# Fitting a nanobody to a HeH/LEM domain-containing protein

A surface that mixes hydrophobic side chains with charged groups and exposed backbone poses a chemical problem: a binder must cover the greasy parts without stripping polar atoms of water and leaving them unpartnered. The surface here, made mostly of helices and strands, belongs to a HeH/LEM domain-containing protein from an unclassified Hydrogenophaga.

Target sequence: MNRLIPLVAVLITRDAMTILPRDLPEHELPIAQAVFGEDNVEVKGPVDGETVKLDVTQEADRLAGKYGADALEKAYGTNFKGAITKACGSLGELAPDDGDETPSKPLAEMTKAELVAHAEAEGIAIDPDASKAKILEAIRAAA

Starting nanobody (VHH): EVQLVESGGGLVQAGGSLRLSCVASGIDVEDAYLAWYRQPPGNERDWVATIFVPFSIYADSVKGRFTVSRDNAKNTLYLQMNSLEPEDTATYYCWDQRNKIWGQGTLVTVSS

This is the structural model for those sequences.
């Protein structure tokens, strides 16, 4: 099951001389805080319009590989696999069907058909017979 | 249909406290991805806090002074604001990130 998870911008102080800017999936933030210390993870805020596609069934394993199971347990408790799955369901939308491009694709890279579908999904009035350029202009003007 | 209705705004003196409410319909606050934003007069809308199960995260400017919470029985998100400063003067909005729905906002004015 794939979910589109919002990103949060952080600054991580790894050691005395190293500060790393990162965009983390929001459910990952408590784990990073458990590893680095809450004072060493500065939350800058949501990254507008940015998501990452994650397989929720594999997410606990990915995070355990990145941070270690002890960090996951510290942040999410002894049933961290279930808790991470619940957090991902709260945060993210189901990903589109396999036959379609993901919604995170920039508008300029979309085909005309994708732009029409995007406009219909967002409730934006457009002329589907207009050129791609005119449809894109209409979507951007409505945003 | 998702709707968010904020209330609890008003005039308060600096150093005071105020609790904002965001009543939701069409979603369950228990499982929702909700946030508070604020727009100071004549300025851009700024992120304040986000709540998701089981965590809350805050902008540095409000950390330690503001607390988000929820009441699942009333389907309501709260923003408890303590130690208010004139710089906290803004219209406060509830935001549902998943459904892309804003509330209409509630005005908070902090006087010195």
């Amino acid at each position: 099951m794939n979910r589109l998870i919002p990103l949060v911008a952080v600054l991580i102080t790894r050691d005395a001389m190293t500060i790393l800017p990162r965009d983390l999936p929001e459910h990952e933030l408590p784990i990073a805080q458990a590893v680095f210390g809450e004072d060493n993870v500065e939350v800058k805020g949501p990254v507008d319009g940015e998501t990452v596609k994650l397989d929720v069934t594999q997410e606990a394993d990915r995070l355990a590989g990145k941070y270690g199971a002890d960090a996951l347990e510290k942040a999410y408790g002894t049933n961290f696999k279930g808790a991470i799955t619940k957090a991902c369901g709260s945060l993210g939308e189901l990903a589109p069907d396999d036959g379609d491009e993901t919604p995170s694709k920039p508008l300029a890279e979309m085909t005309k058909a994708e732009l029409v579908a995007h406009a219909e999904a967002e409730g934006i009035a457009i002329d589907p017979d207009a050129s791609k350029a005119k449809i894109l202009e209409a979507i951007r003007a409505a945003a | 249909e998702v709707q968010l209705v904020e209330s609890g705004g008003g005039l308060v003196q600096a150093g005071g406290s105020l609790r904002l409410s965001c009543v939701a319909s069409g979603i369950d606050v228990e499982d929702a991805y909700l946030a508070w934003y604020r727009q100071p007069p004549g300025n851009e809308r700024d992120w304040v806090a986000t709540i998701f199960v089981p965590f809350s995260i805050y902008a540095d400017s409000v950390k330690g002074r503001f607390t988000v919470s929820r009441d699942n029985a009333k389907n309501t998100l709260y923003l408890q604001m303590n130690s208010l400063e004139p710089e906290d003067t803004a219209t406060y909005y509830c935001w549902d990130q998943r459904n892309k729905i804003w509330g209409q906002g509630t005005l908070v004015t902090v006087s010195s």

All structures and binding outcomes here are computer predictions, not measurements. Residues are numbered sequentially along each chain, not by an antibody scheme, and every substitution is in the binder.

## The aromatic contacts and the CDR3 edge

Y33 in CDR1 rests against target P6, E26 and L91 and hydrogen-bonds to E26. What does Y33M do?

It is predicted to impair binding, and the starting design remains the running best. The variant cannot be placed reliably on the target. Methionine probably gives up the ring's packing and hydrogen bond with nothing in this design to compensate.

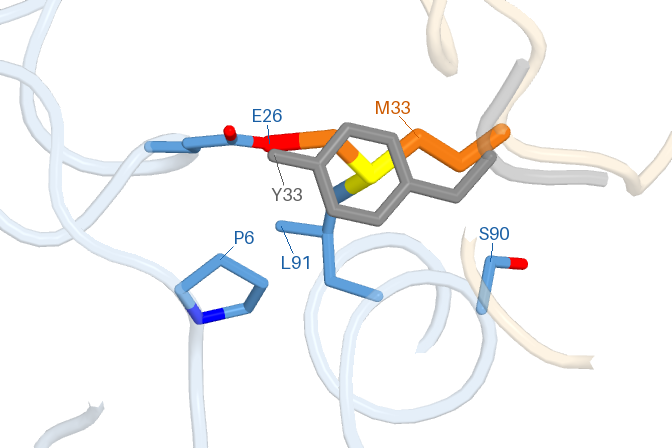
Y33M beside target P6, E26, S90 and L91, with the old side chain gray, the new one orange and the target blue. Each close-up shows one of several predicted models, with close polar atoms joined by dashes; only those that persist from model to model count as bonds in the text.

F55 in CDR2 lies against target P30 and Y76. How does F55H compare?

The modelled interaction gets stronger, and this variant becomes the running best. H55 keeps both contacts and also touches target A75, hydrogen-bonding to its backbone. Binder P54 now meets target Y76, while binder D60 touches target E42 and bonds to the backbone of target V43. A compact ring with a polar nitrogen seems to suit this spot.

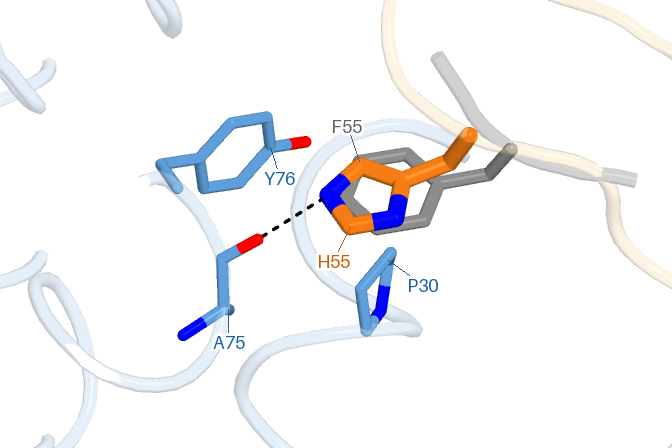
F55H with target P30, A75 and Y76.

R98 in CDR3 only grazes target G89, S90, G92 and E93. What follows from R98K?

The substitution is predicted to be tolerated, with no real change, so R98 stays. Lysine brushes target E93, and the backbone of binder A32 gains a hydrogen bond to target S90. Exchanging one cation for another at the rim probably matters little.

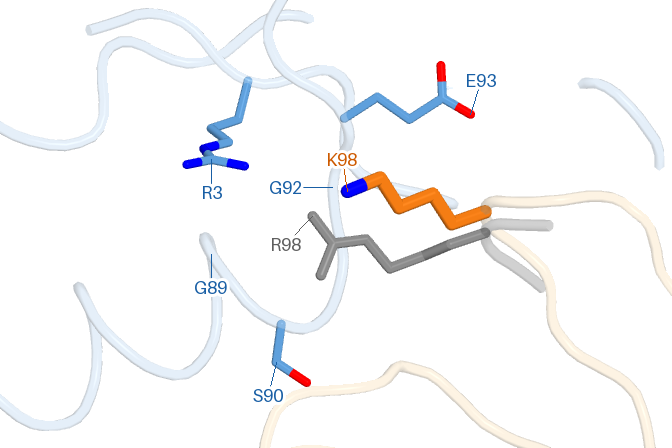
R98K near target G89, S90, G92 and E93.

## CDR1 and CDR2 against the target helices

Binder F52 sits among target H27, P30, A87 and L91, while Y33 bonds to target E26 and H55 to target A75. What if Y33K, F52H and H55W come together?

The combination is computed to be highly unfavorable, and no dependable bound structure emerges. Three contacting rings change at once, so the loss cannot be assigned to one.

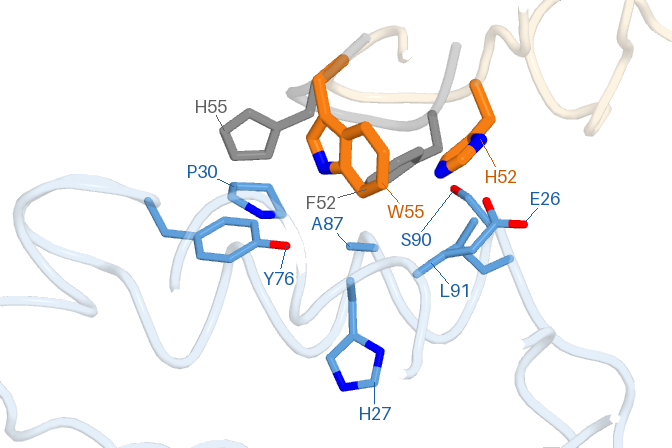
H55W and F52H among target H27, P30, Y76, A87 and L91.

How does F52D fare alone, replacing the ring that touches target H27, P30, A87 and L91?

It is predicted to be severely damaging, and the binder's placement becomes uncertain. Aspartate probably leaves this largely nonpolar patch unfilled while bringing a negative charge near target E26.

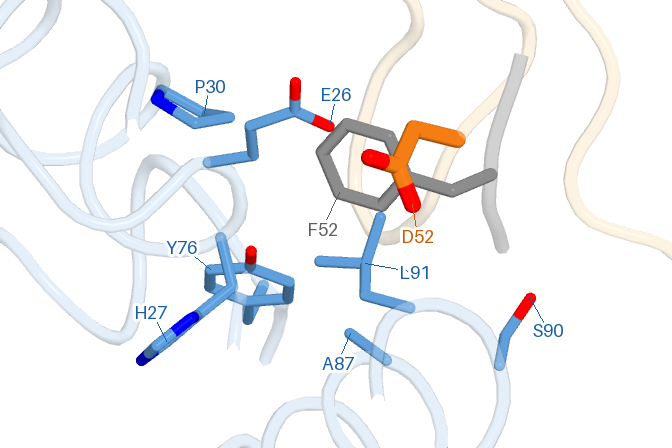
F52D, overlaid on the earlier design's pose, with target E26, H27, P30, A87 and L91.

The backbone of binder D31 bonds to target S90, Y33 contacts target P6, E26 and L91, and R98 lies at the rim. What do D31I, Y33I and R98D do?

The modelled interaction gets much weaker, with no trustworthy geometry to inspect. Losing tyrosine's hydrogen bond or placing an acid near target E93 could contribute.

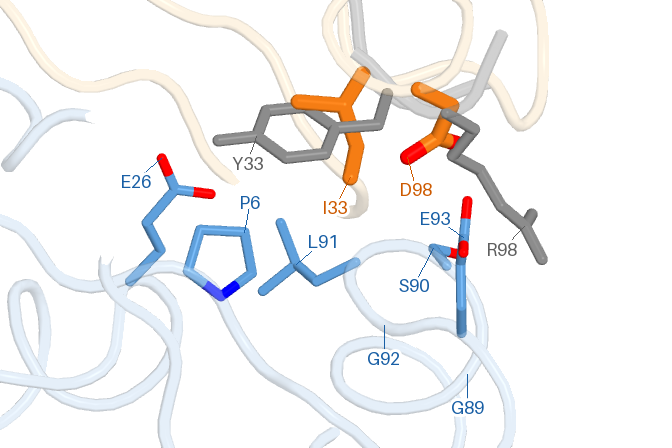
Y33I and R98D with target P6, E26, S90, L91 and E93.

What about D31S, Y33P and F52L, which change the residue beside target S90 and both rings on target L91?

Together they are predicted to impair binding greatly, and the model settles on no clear complex. Proline may distort CDR1, and leucine may cover less than phenylalanine, but these effects are not separated.

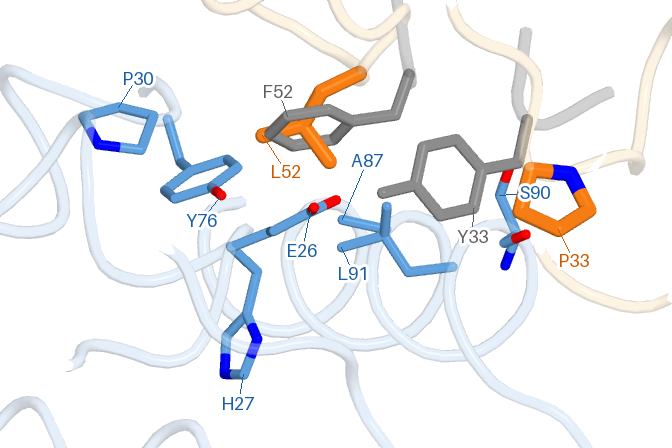
F52L and Y33P near target E26, H27, P30, S90 and L91.

Binder I57 leans on target L29, and A59 skims target V43. What happens when I57F and A59I accompany F52D at the patch around target L91?

This variant is computed to be very unfavorable and lacks a reliable placement. F52D alone behaves similarly, so little can be learned about its companions.

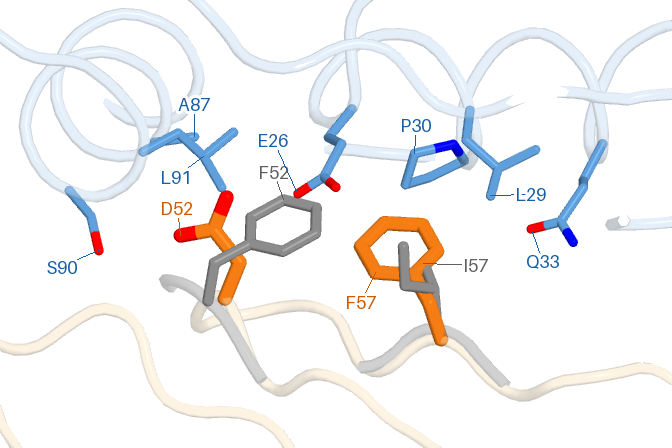
F52D and I57F, overlaid on the earlier design's pose, with target E26, L29, P30, Q33 and L91.

Binder Y58 lightly touches target V43. How does Y58R fare with F52I, beside target L91, and R98S at the rim?

The set is predicted to be damaging, though less so than the preceding one, and its contacts are uncertain. Isoleucine may be an imperfect substitute for a flat ring. The running best still carries only F55H.

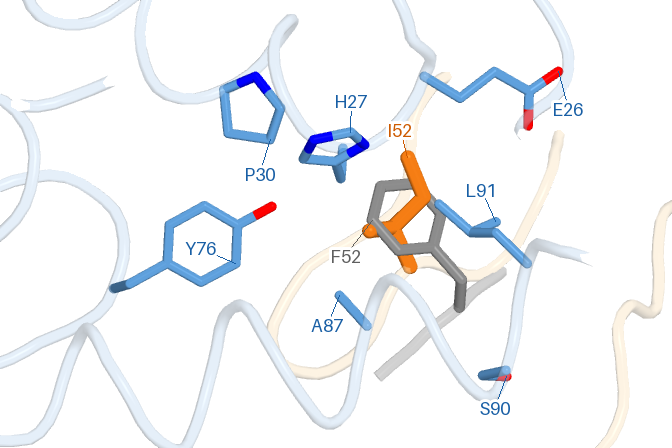
F52I among target H27, P30, A87 and L91.

## Around target E26 and L91

Y33 contacts target P6, E26 and L91, V53 touches target K86, and I57 touches target L29. What comes of Y33V, V53F and I57L?

They are predicted to improve binding greatly, and all three enter the running best. V33 nestles against target S90 and L91, F53 lies on target K86, and L57 reaches target E26 and P30 as well as L29. In CDR3, Q97 now hydrogen-bonds to target E26, and K100 forms a salt bridge with target E93. A smaller residue at 33 may let CDR3 approach and take over tyrosine's polar role, although the gain belongs to the trio.

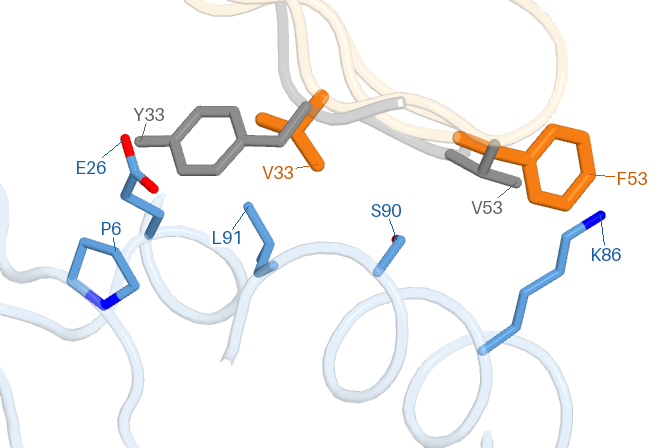
Y33V and V53F with target P6, E26, K86, S90 and L91.

Binder E30 and S56 make no lasting contact, while Q97 bonds to target E26. What is the effect of E30K, S56T and Q97R?

The change is predicted to be advantageous, and all three are carried forward. R97 forms a salt bridge with target E26, lies against target L91 and hydrogen-bonds to its backbone. Binder D60 gains a backbone-to-backbone bond with target V43, while R98 loses its bond to the backbone of target S90. K30 and T56 remain without steady contacts, so arginine is the likeliest contributor, though it is not tested alone.

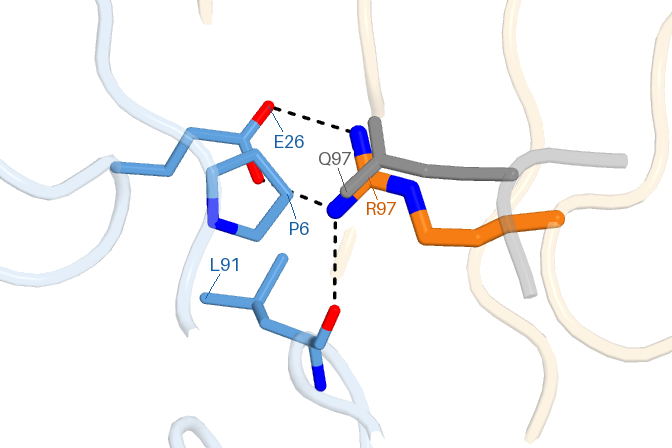
Q97R with target P6, E26 and L91.

## From target A75 across to L91

H55 touches target P30, A75 and Y76 and bonds to the A75 backbone. What does H55W do by itself?

The modelled interaction becomes far weaker. Tryptophan keeps the hydrogen bond and touches target P30, Y76 and A83, but binder P54 loses its packing with target Y76, as does R97 with target L91. The larger ring probably shifts neighboring contacts, so the bond alone appears insufficient.

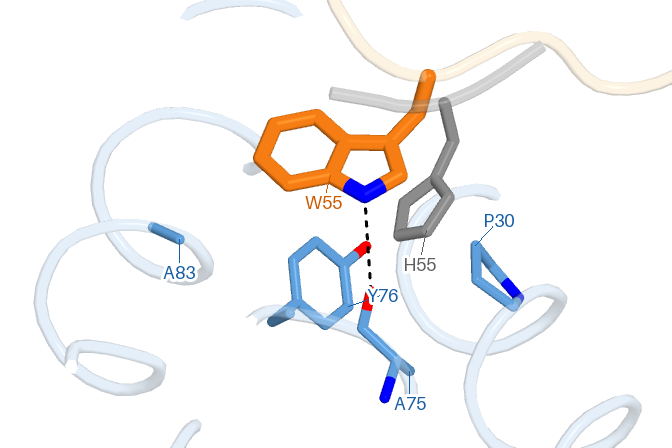
H55W with target P30, A75, Y76 and A83.

V33 sits on target S90 and L91, F53 on target K86, and R97 links target E26 and L91. How do V33T, F53M and R97K perform?

They are computed to be strongly unfavorable. T33 trades its packing for hydrogen bonds with target S90, and M53 only skims target K86 and A87. K97 keeps the salt bridge but loses hold of target L91. The added polar bonds apparently cannot repay the lost contacts.

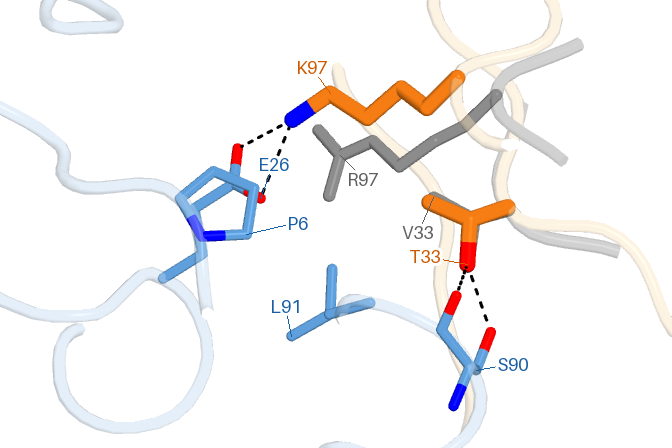
R97K and V33T with target P6, E26, S90 and L91.

V33 touches target S90 and L91, H55 bonds to target A75, and L57 spans target E26, L29 and P30. What results from V33R, H55F and L57I?

This set is predicted to impair binding severely. R33 touches target L91 and pairs with target E26, while R97 loses that salt bridge and meets target P6, suggesting that the arginines compete. F55 lacks the bond to target A75, and I57 no longer reaches target P30. Binder D60 loses its backbone pairing with target V43, and binder K63 its bond to the backbone of target E38. Any of these losses may contribute.

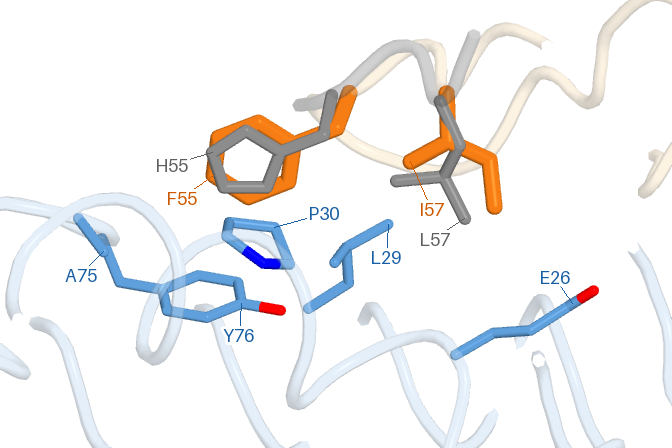
H55F and L57I with target E26, L29, P30, A75 and Y76.

What happens when V33Y alone restores the starting residue in place of the valine on target S90 and L91?

The reversal is predicted to be highly damaging. Tyrosine regains its contacts with target P6, E26 and L91, hydrogen bond included, and binder F52 picks up target E26. However, R97 loses both its packing and its backbone bond with target L91. In this setting the large ring seems to keep arginine from seating fully.

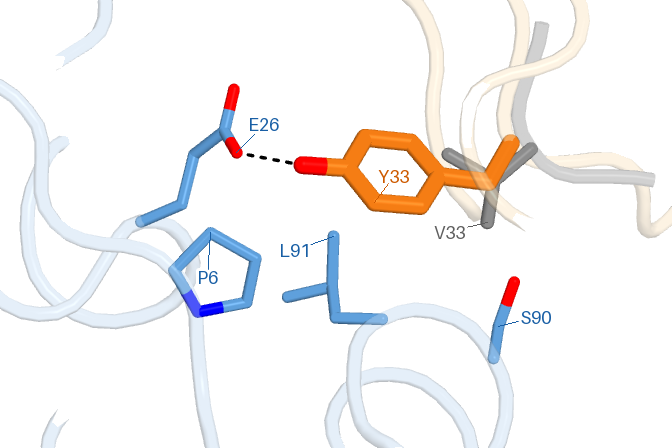
V33Y with target P6, E26, S90 and L91.

How does H55I fare, replacing the ring that lies against target P30, A75 and Y76?

It is computed to be very unfavorable. Isoleucine retains target P30 and Y76 but cannot offer a side-chain hydrogen bond to A75, and binder R97 again loses its grip on target L91. Position 55 appears to need both modest size and a hydrogen-bond donor.

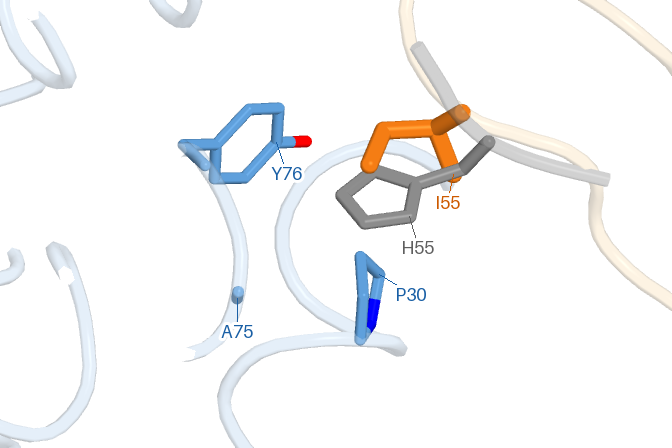
H55I with target P30, A75 and Y76.

V33 and R97 share target L91, R97 also pairs with target E26, and R98 brushes target G89 and S90. What do V33Y, R97Q and R98A do together?

The modelled interaction gets much weaker, and the running best is unchanged. The complex is too uncertain for contacts to explain the result, but V33Y is already costly alone, and glutamine cannot form a salt bridge.

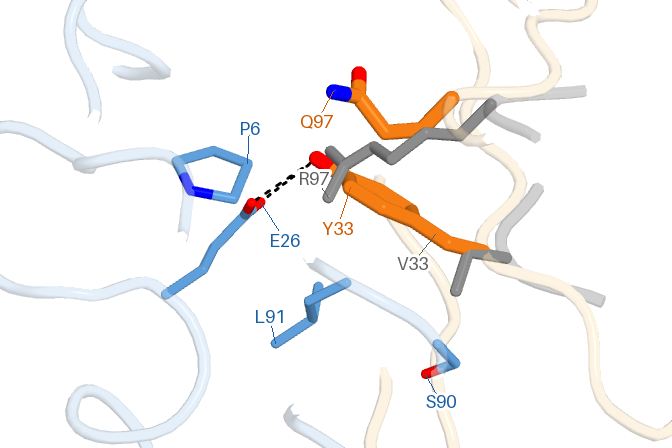
V33Y and R97Q with target P6, E26, S90 and L91.

## The whole interface

The best design overall carries E30K, Y33V, V53F, F55H, S56T, I57L and Q97R. It is predicted to bind far better than the start, and its interface is modelled with confidence.

Final sequence: EVQLVESGGGLVQAGGSLRLSCVASGIDVKDAVLAWYRQPPGNERDWVATIFFPHTLYADSVKGRFTVSRDNAKNTLYLQMNSLEPEDTATYYCWDRRNKIWGQGTLVTVSS

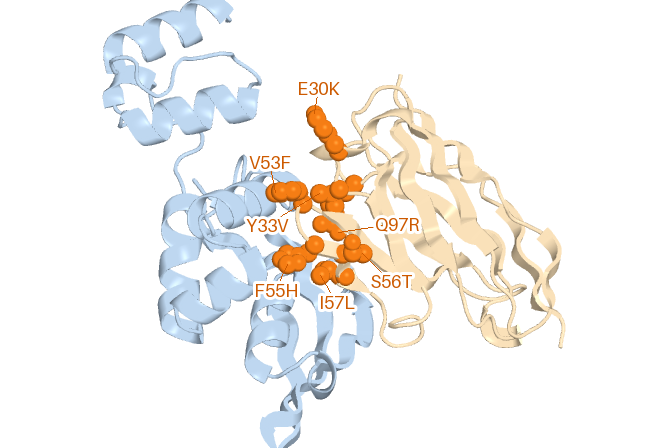
The final complex, with the target pale blue, the binder pale orange and the side chains that differ from the start as orange spheres.

Against the target helices, the predictions favor a largely hydrophobic CDR2: F52 on target H27, A87 and L91, F53 on target K86, and L57 across target E26, L29 and P30. Support for F53 and L57 comes only from combined substitutions. At binder position 55 they favor histidine, compact and able to bond to the backbone of target A75.

They also favor a small nonpolar valine at binder position 33 together with arginine at 97, which engages both target E26 and L91. Binder K100 pairs with target E93, and framework W47, D60 and K63 contact the target stretch from E38 to P46, though none of these four is varied. Binder position 98 accepts lysine as well as arginine.

The predictions argue against an acid at binder position 52, a bulky or purely nonpolar side chain at 55, and a large residue at 33 once R97 is present.